# Tuning a minibinder against a cyclodeaminase/cyclohydrolase domain protein

The target is a cyclodeaminase/cyclohydrolase domain-containing protein from the Terrabacteria group.

Target sequence: MTETSVRQLSTHISNQNHAMAGATIGASAALACSLGQVCVRLNIKHQEDTKEQVTMEEAASRLDAIRQQLLRLADEDGAAIAAFAALRDAGRELSGQEMLCQLPADITHFAIEAADILQQARPRIHQQQDDLEMAIRLLNGAARAAILLLDSNLRIWPEPELLATFEPVLAELLNEMQILDPVERIRT

Starting binder sequence: SGNWYLIFFGKQYVALAERKKDGDEISIDAFNAFLAVFLDRLGNYFGGKDPDRYNRAKALMEAARDDPTEENVAALKQFVDDLEAEIDAQ

Every structure and binding change here is computed from a model, not measured.

## Binder helices 1 and 2

Step 1. After Arg41→Tyr in binder helix 2, the predicted affinity is lower than that of the starting design, which remains the parent, meaning the best design so far. The mutation trades a flexible, positive side chain for a neutral aromatic ring. Neither version can be placed reliably on the target, so no particular contact explains the loss.

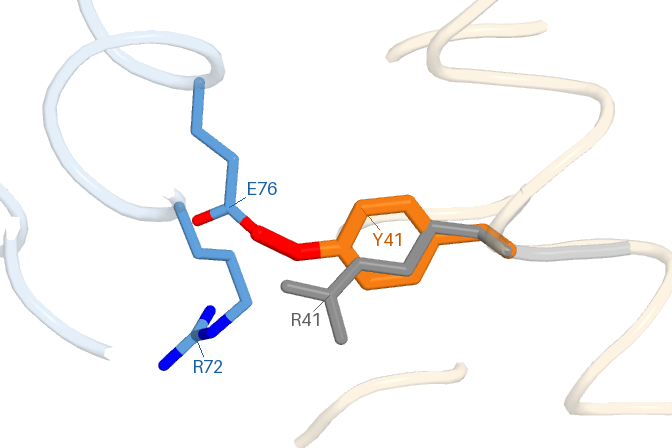
Arg41→Tyr near target Arg72 and Glu76, with the old binder laid onto the new pose, the old side chain in gray, the new one in orange and target residues in blue. These views use one predicted model apiece and draw its polar contacts as dashes; the text follows the consensus of the predictions, so the two can differ.

Step 2. Next is Tyr5→Ile in helix 1, and this binder is predicted to bind more weakly than the parent. Isoleucine is hydrophobic but lacks tyrosine's flat ring and hydrogen-bonding hydroxyl. Either might matter, although the binding geometry is too uncertain to say.

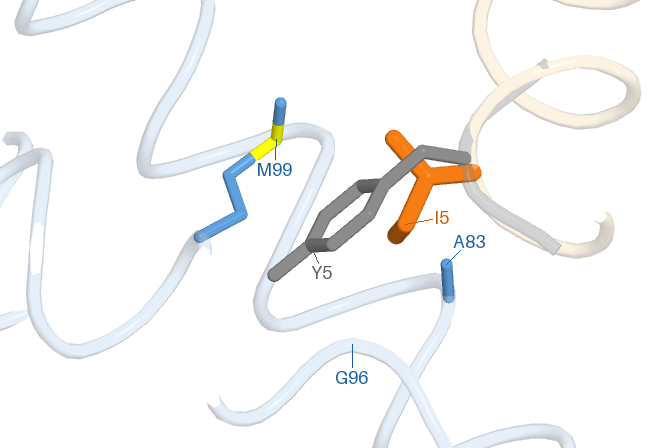
Tyr5→Ile with target Ala83, Gly96 and Met99, the old binder overlaid on the new pose.

Step 3. When you put Gln12→Met, Arg41→Glu and Asn44→His into the binder, modelled affinity falls. Helix 1 loses a polar amide, while helix 2 takes a charge reversal and gains an imidazole. With simultaneous mutations and no trustworthy pose, you can't single one out.

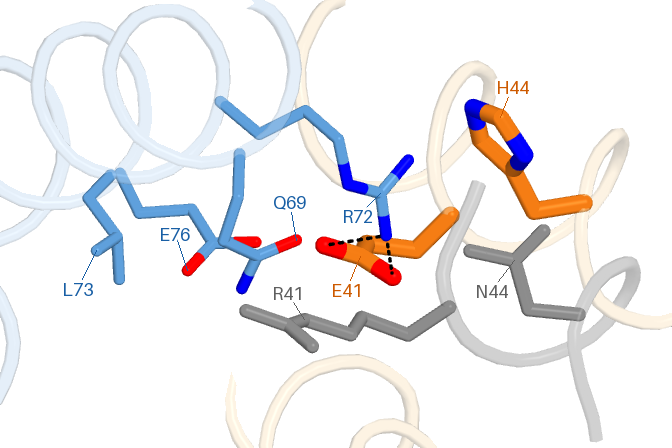
Arg41→Glu and Asn44→His with target Gln69, Arg72, Leu73 and Glu76.

Step 4. Asp40→Gly, in helix 2, probably makes a worse binder, according to the prediction. Glycine removes a negative charge and also tends to destabilize helices, because it gives the unfolded chain more freedom. Both are plausible costs, but the complex remains poorly defined.

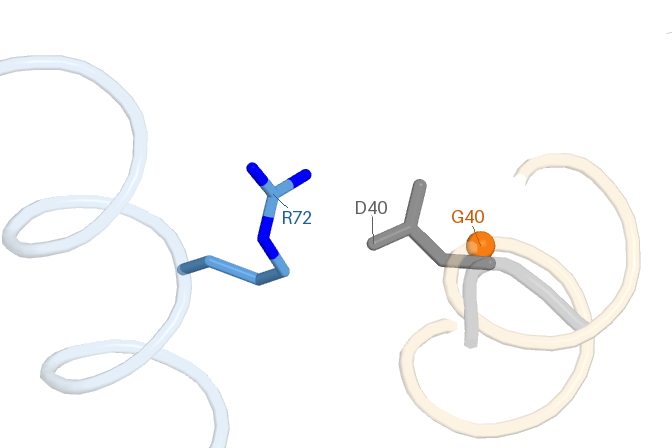
Asp40→Gly with target Arg72.

Step 5. Predicted binding under Phe8→Tyr, Phe9→His and Arg41→Glu is impaired. Neighboring rings on helix 1 become more polar, and helix 2 carries the same charge reversal as in step 3. It is tempting to blame that shared glutamate, but it is never tested alone, and there are no dependable contacts to consult.

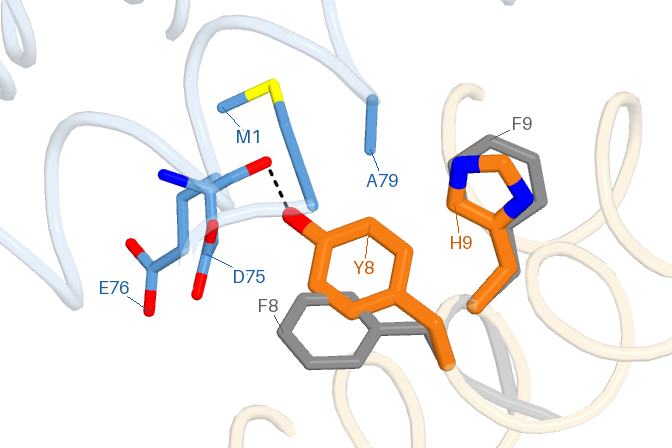
Phe8→Tyr and Phe9→His with target Met1, Asp75, Glu76 and Ala79, the old binder overlaid on the new pose.

Step 6. After Val37→Gln in helix 2, the computed affinity is lower. A compact hydrophobic side chain becomes a longer, polar one. Glutamine generally suits a helix better than valine, so helix preference doesn't account for the result, and the uncertain placement offers no other explanation.

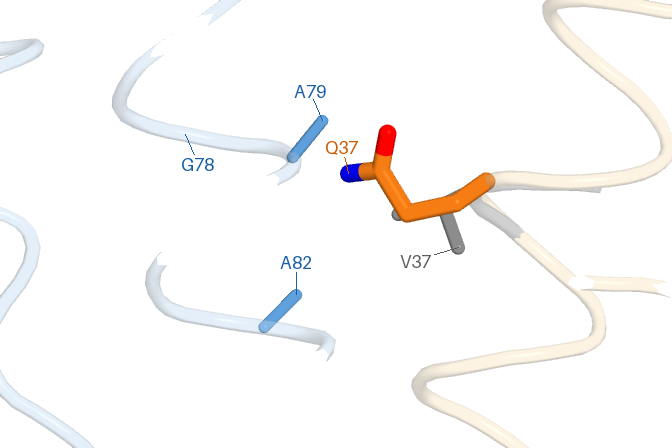
Val37→Gln with target Gly78, Ala79 and Ala82, the old binder overlaid on the new pose.

## Binder position 19 and the rest of helix 1

Step 7. With Arg19→Lys in helix 1, the binder is expected to bind more weakly than the parent, which is still the starting design. This conservative swap leaves a long, positive side chain in place. Neither version settles convincingly on the target, so the reason for the difference is unclear.

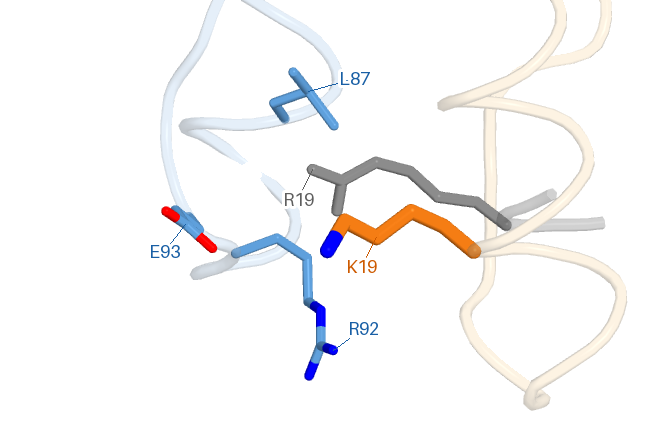
Arg19→Lys with target Leu87, Arg92 and Glu93.

Step 8. When you put Arg19→Ala into the binder, predicted affinity rises sharply, and this variant becomes the parent. The complex now has a well-defined pose, with the methyl group of binder Ala19 resting against Arg92 in a target loop.

A reasonable inference is that arginine and lysine both bring too much bulk and an unwelcome positive charge to this spot. Alanine would let the target arginine lie close to the helix, where it also forms a salt bridge with binder Asp22.

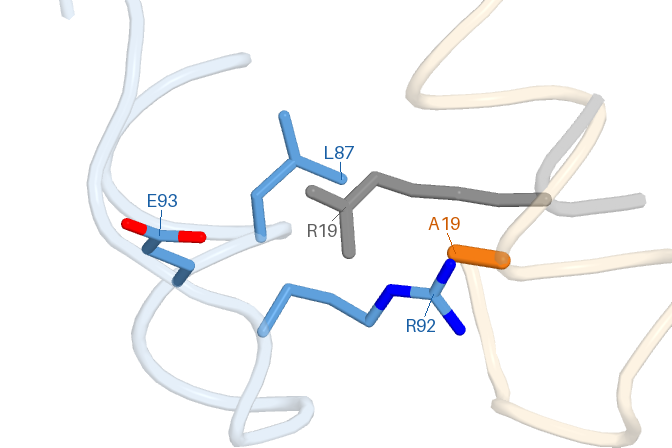
Arg19→Ala with target Leu87, Arg92 and Glu93.

Step 9. The combination of Tyr5→Trp, Ala15→Met and Glu18→Asp, all in helix 1, is predicted to give a far worse binder. In the parent, Tyr5 nestles among target Leu73, Gln102, Leu103 and Asp106, hydrogen bonding to Asp106 and the backbone of Gln102. Tryptophan lies against target Met99, Gln102 and Leu103 but makes neither hydrogen bond. Binder Phe8 also loses target Glu98, and binder Phe34 loses target Met99.

The other mutations add contacts where the parent only grazes the surface: binder Met15 meets target Leu87, and binder Asp18 forms a salt bridge with target Arg92. That makes the lost tyrosine interactions the likeliest cause, although this step doesn't isolate them.

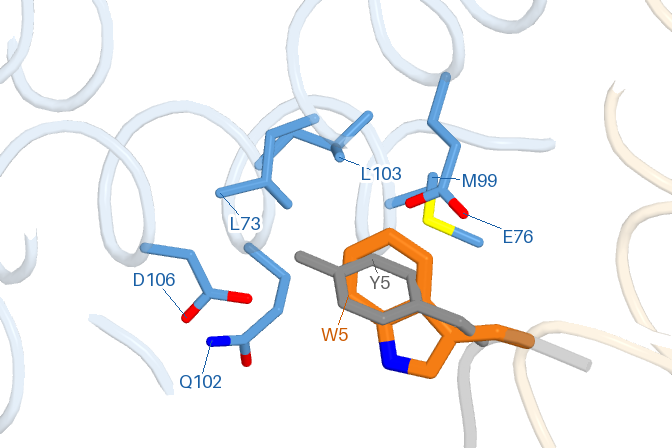
Tyr5→Trp among target Leu73, Glu76, Met99, Gln102, Leu103 and Asp106.

Step 10. Modelled binding under Ala19→Trp is severely impaired. Where alanine touches target Arg92, the indole leans on target Leu87 instead. Binder Asp22 loses its salt bridge to target Arg92, and binder Leu16 comes away from target Ala83 and Leu87.

New contacts from binder Tyr5 to target Met99 and from binder Asp24 to target Arg92 don't compensate. Since tryptophan is uncharged, this suggests that bulk alone is enough to upset the neighboring interactions.

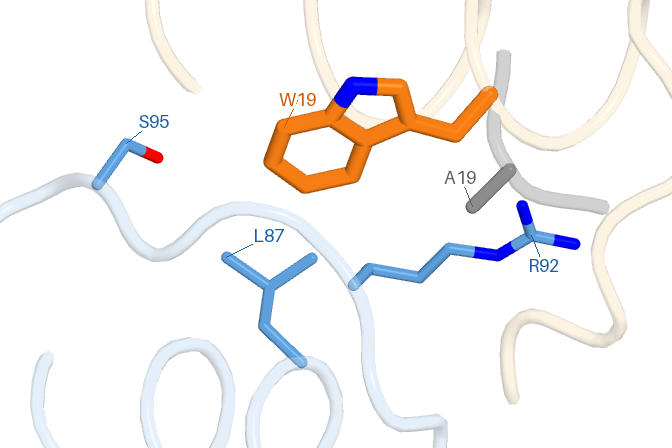
Ala19→Trp with target Leu87, Arg92 and Ser95.

## Around target Arg72 and Glu76

Step 11. After Asp40→Leu in helix 2, the predicted affinity is much lower. The parent's Asp40 forms a salt bridge with target Arg72 while sitting close to the negative charge of target Glu76. Leucine removes that repulsion and still touches the arginine, but can't pair with its charge. The salt bridge appears to be worth much more than the repulsion costs, which also fits the loss with glycine in step 4.

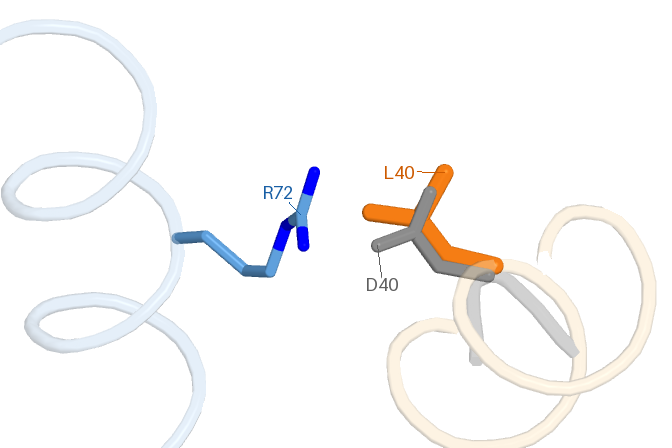
Asp40→Leu beside target Arg72.

Step 12. With Phe9→Ile in helix 1, the binder is predicted to bind about as strongly as the parent. Both side chains contact target Glu76 and Met99, so a sizeable aliphatic group seems able to stand in for the ring.

Elsewhere, binder Tyr5 picks up target Met99, binder Arg41 settles against target Arg72, and binder Asp40 is no longer close to target Glu76. These shifts bring no clear net gain, and the parent keeps Phe9.

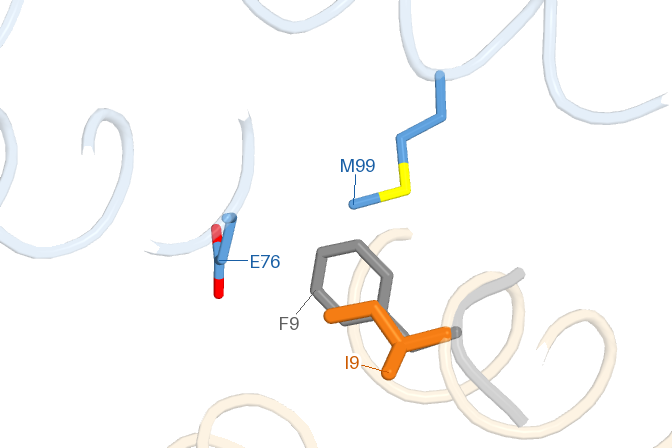
Phe9→Ile with target Glu76 and Met99.

## The binder's loop and its flanking helices

Step 13. When you put Ser27→Pro into the loop between binder helices 1 and 2, computed affinity rises, and the mutation joins Ala19 in the parent. Serine has no consistent contact with the target, and proline only brushes target Ala86. So light a touch hardly explains the gain. Proline restricts the backbone, so it may help hold the loop in a shape suited to binding.

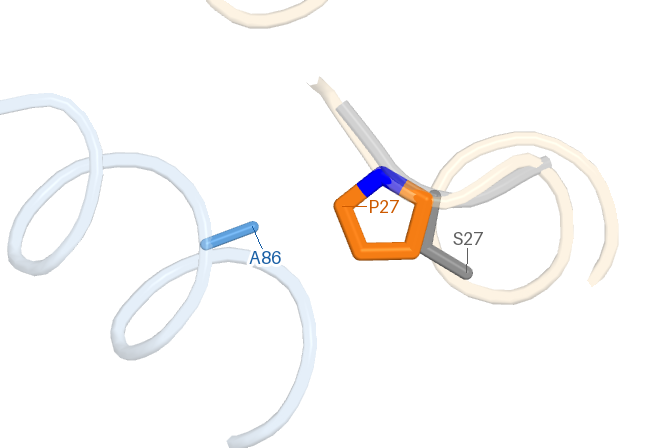
Ser27→Pro near target Ala86.

Step 14. Taken together, Phe9→His and Leu16→Met in helix 1 and Ala30→Ile in helix 2 probably make a worse binder, as modelled. Binder His9 keeps contact with target Glu76 and adds a hydrogen bond to it, but gives up target Met99. Binder Met16 covers target Ala83 and Leu87, as leucine does. Binder Ile30 presses against target Ala82 and Ala83, where alanine only skims Ala82 and Ala86.

Binder Val37 also loses target Ala79, while binder Asp40 moves clear of target Glu76. The lost hydrophobic packing may outweigh the new hydrogen bond, but any of the mutations could contribute.

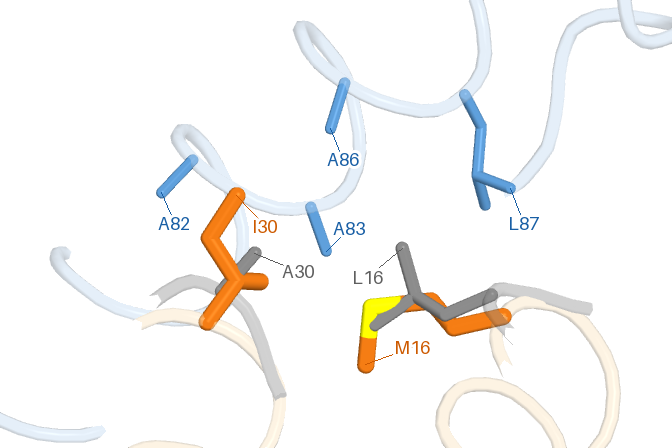
Leu16→Met and Ala30→Ile with target Ala82, Ala83, Ala86 and Leu87.

Step 15. Predicted binding under Ala19→Asp is impaired. Aspartate keeps alanine's contact with target Arg92 and adds a salt bridge, but binder Asp22 loses its own bridge to that arginine. Binder Leu16 also leaves target Ala83, and binder Asp24 leaves target Ala90. The binder's loop makes new contacts, Ile26 with target Arg92 and Pro27 with target Ala86 and Leu87, without recovering the loss.

The new charge pair seems to displace an existing one. Before you add a partner for a charged residue, check whether it already has one.

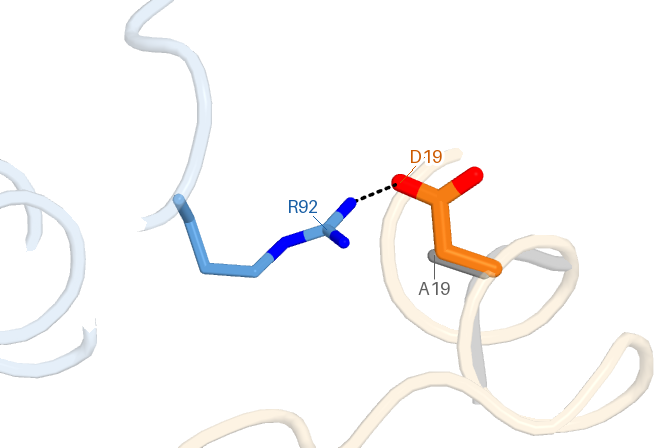
Ala19→Asp beside target Arg92, the old binder overlaid on the new pose.

Step 16. After Phe34→Leu in helix 2, the expected affinity is higher, and the mutation is carried forward. Phenylalanine contacts target Ala79, Ala80, Ala83 and Met99. Leucine keeps only Ala79 and Ala83, while binder Ala15 gains packing against target Leu87.

An alanine-rich helix face offers little depth for a large ring, so the smaller side chain may let the binder seat more comfortably. Touching more residues doesn't necessarily make a side chain a better fit.

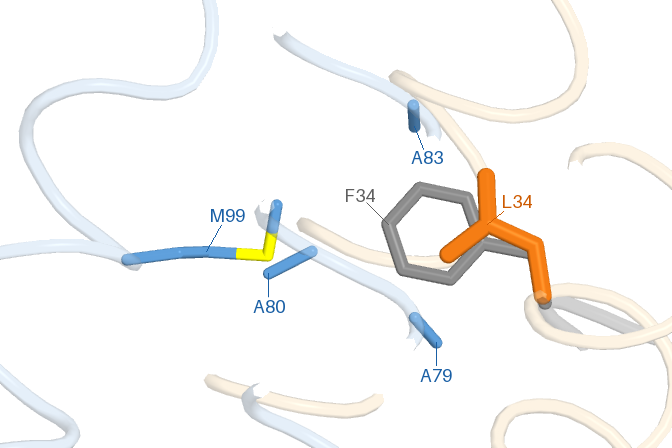
Phe34→Leu with target Ala79, Ala80, Ala83 and Met99.

## Near target Arg72 and Gln102

Step 17. With Asn44→Asp in helix 2, the binder is computed to bind about as strongly as the parent, which stays unchanged. Asparagine makes only glancing contact with target Arg72, whereas aspartate forms a salt bridge. That arginine already has a partner in binder Asp40, so another carboxylate may gain little beyond what it costs to shed its water.

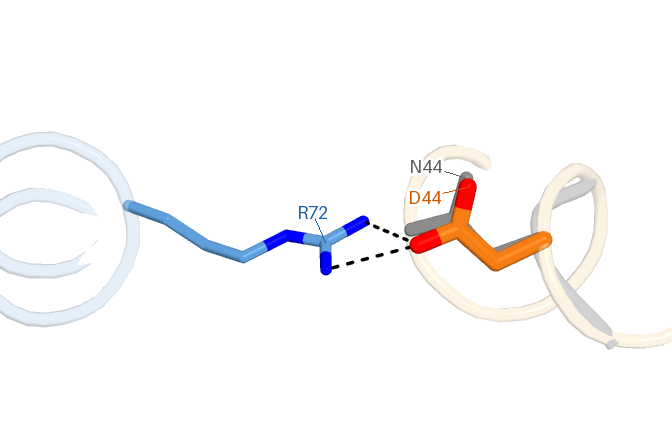
Asn44→Asp beside target Arg72.

Step 18. When you put Trp4→Arg, Val37→Ser and Asn44→Asp into the binder together, predicted affinity rises, and all three are kept. On helix 1, Trp4 lies across target Glu98, Met99 and Gln102, while arginine just reaches Gln102. On helix 2, Val37 sits against target Asp75, Glu76 and Ala79, which serine touches only lightly. Binder Asp44 again bridges to target Arg72, and binder Ala15 loses its packing with target Leu87.

These changes are mostly lost contacts and don't explain the improvement. Because Asn44→Asp is neutral alone, the gain presumably involves at least one of the other mutations, possibly in combination with it.

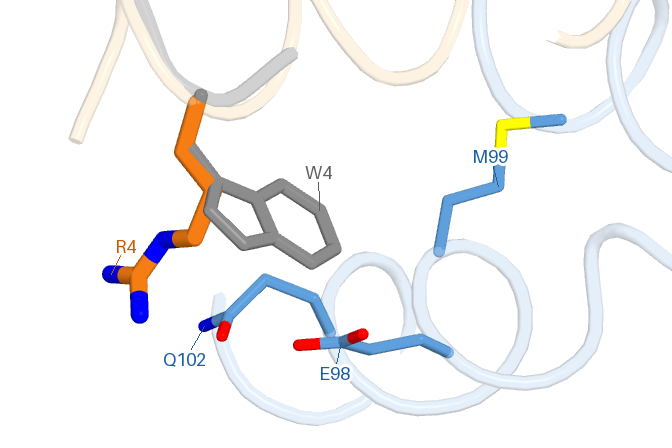
Trp4→Arg with target Glu98, Met99 and Gln102.

## The whole interface

The best design is the step 18 variant, carrying Trp4→Arg, Arg19→Ala, Ser27→Pro, Phe34→Leu, Val37→Ser and Asn44→Asp. It has a confidently modelled interface and is predicted to bind far better than the starting design.

Final binder sequence: SGNRYLIFFGKQYVALAEAKKDGDEIPIDAFNALLASFLDRLGDYFGGKDPDRYNRAKALMEAARDDPTEENVAALKQFVDDLEAEIDAQ

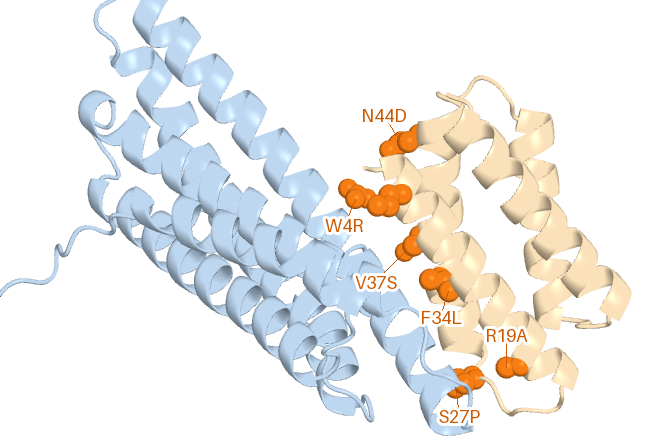
The final complex, with the target in pale blue, the binder in pale orange and side chains that differ from the start as orange spheres.

On binder helix 1, the predictions favor tyrosine at position 5, where it combines packing against target Leu73 and Leu103 with hydrogen bonds to target Asp106 and the nearby backbone. Binder Phe8 and Phe9 cover target Met99, with isoleucine an acceptable substitute at 9. Binder Gln12 hydrogen bonds to target Ser95, and binder Leu16 covers target Ala83 and Leu87, though positions 8, 12 and 16 are never varied alone.

Around target Arg92, the favored arrangement is a small, neutral residue at binder position 19, with binder Asp22 and Asp24 supplying the salt bridges. Proline suits loop position 27, and leucine at 34 suits the target's alanine-rich face. Target Arg72 calls for aspartate at binder position 40, while another at 44 is neutral alone. Binder Arg41, which pairs with target Glu76, is also worth keeping. Binder Arg4 and Ser37 are supported only as a set with Asp44.

The predictions argue against bulk or charge at binder position 19, removing the acid at 40, and replacing the tyrosine at 5. More generally, they disfavor new contacts that come at the expense of established ones nearby.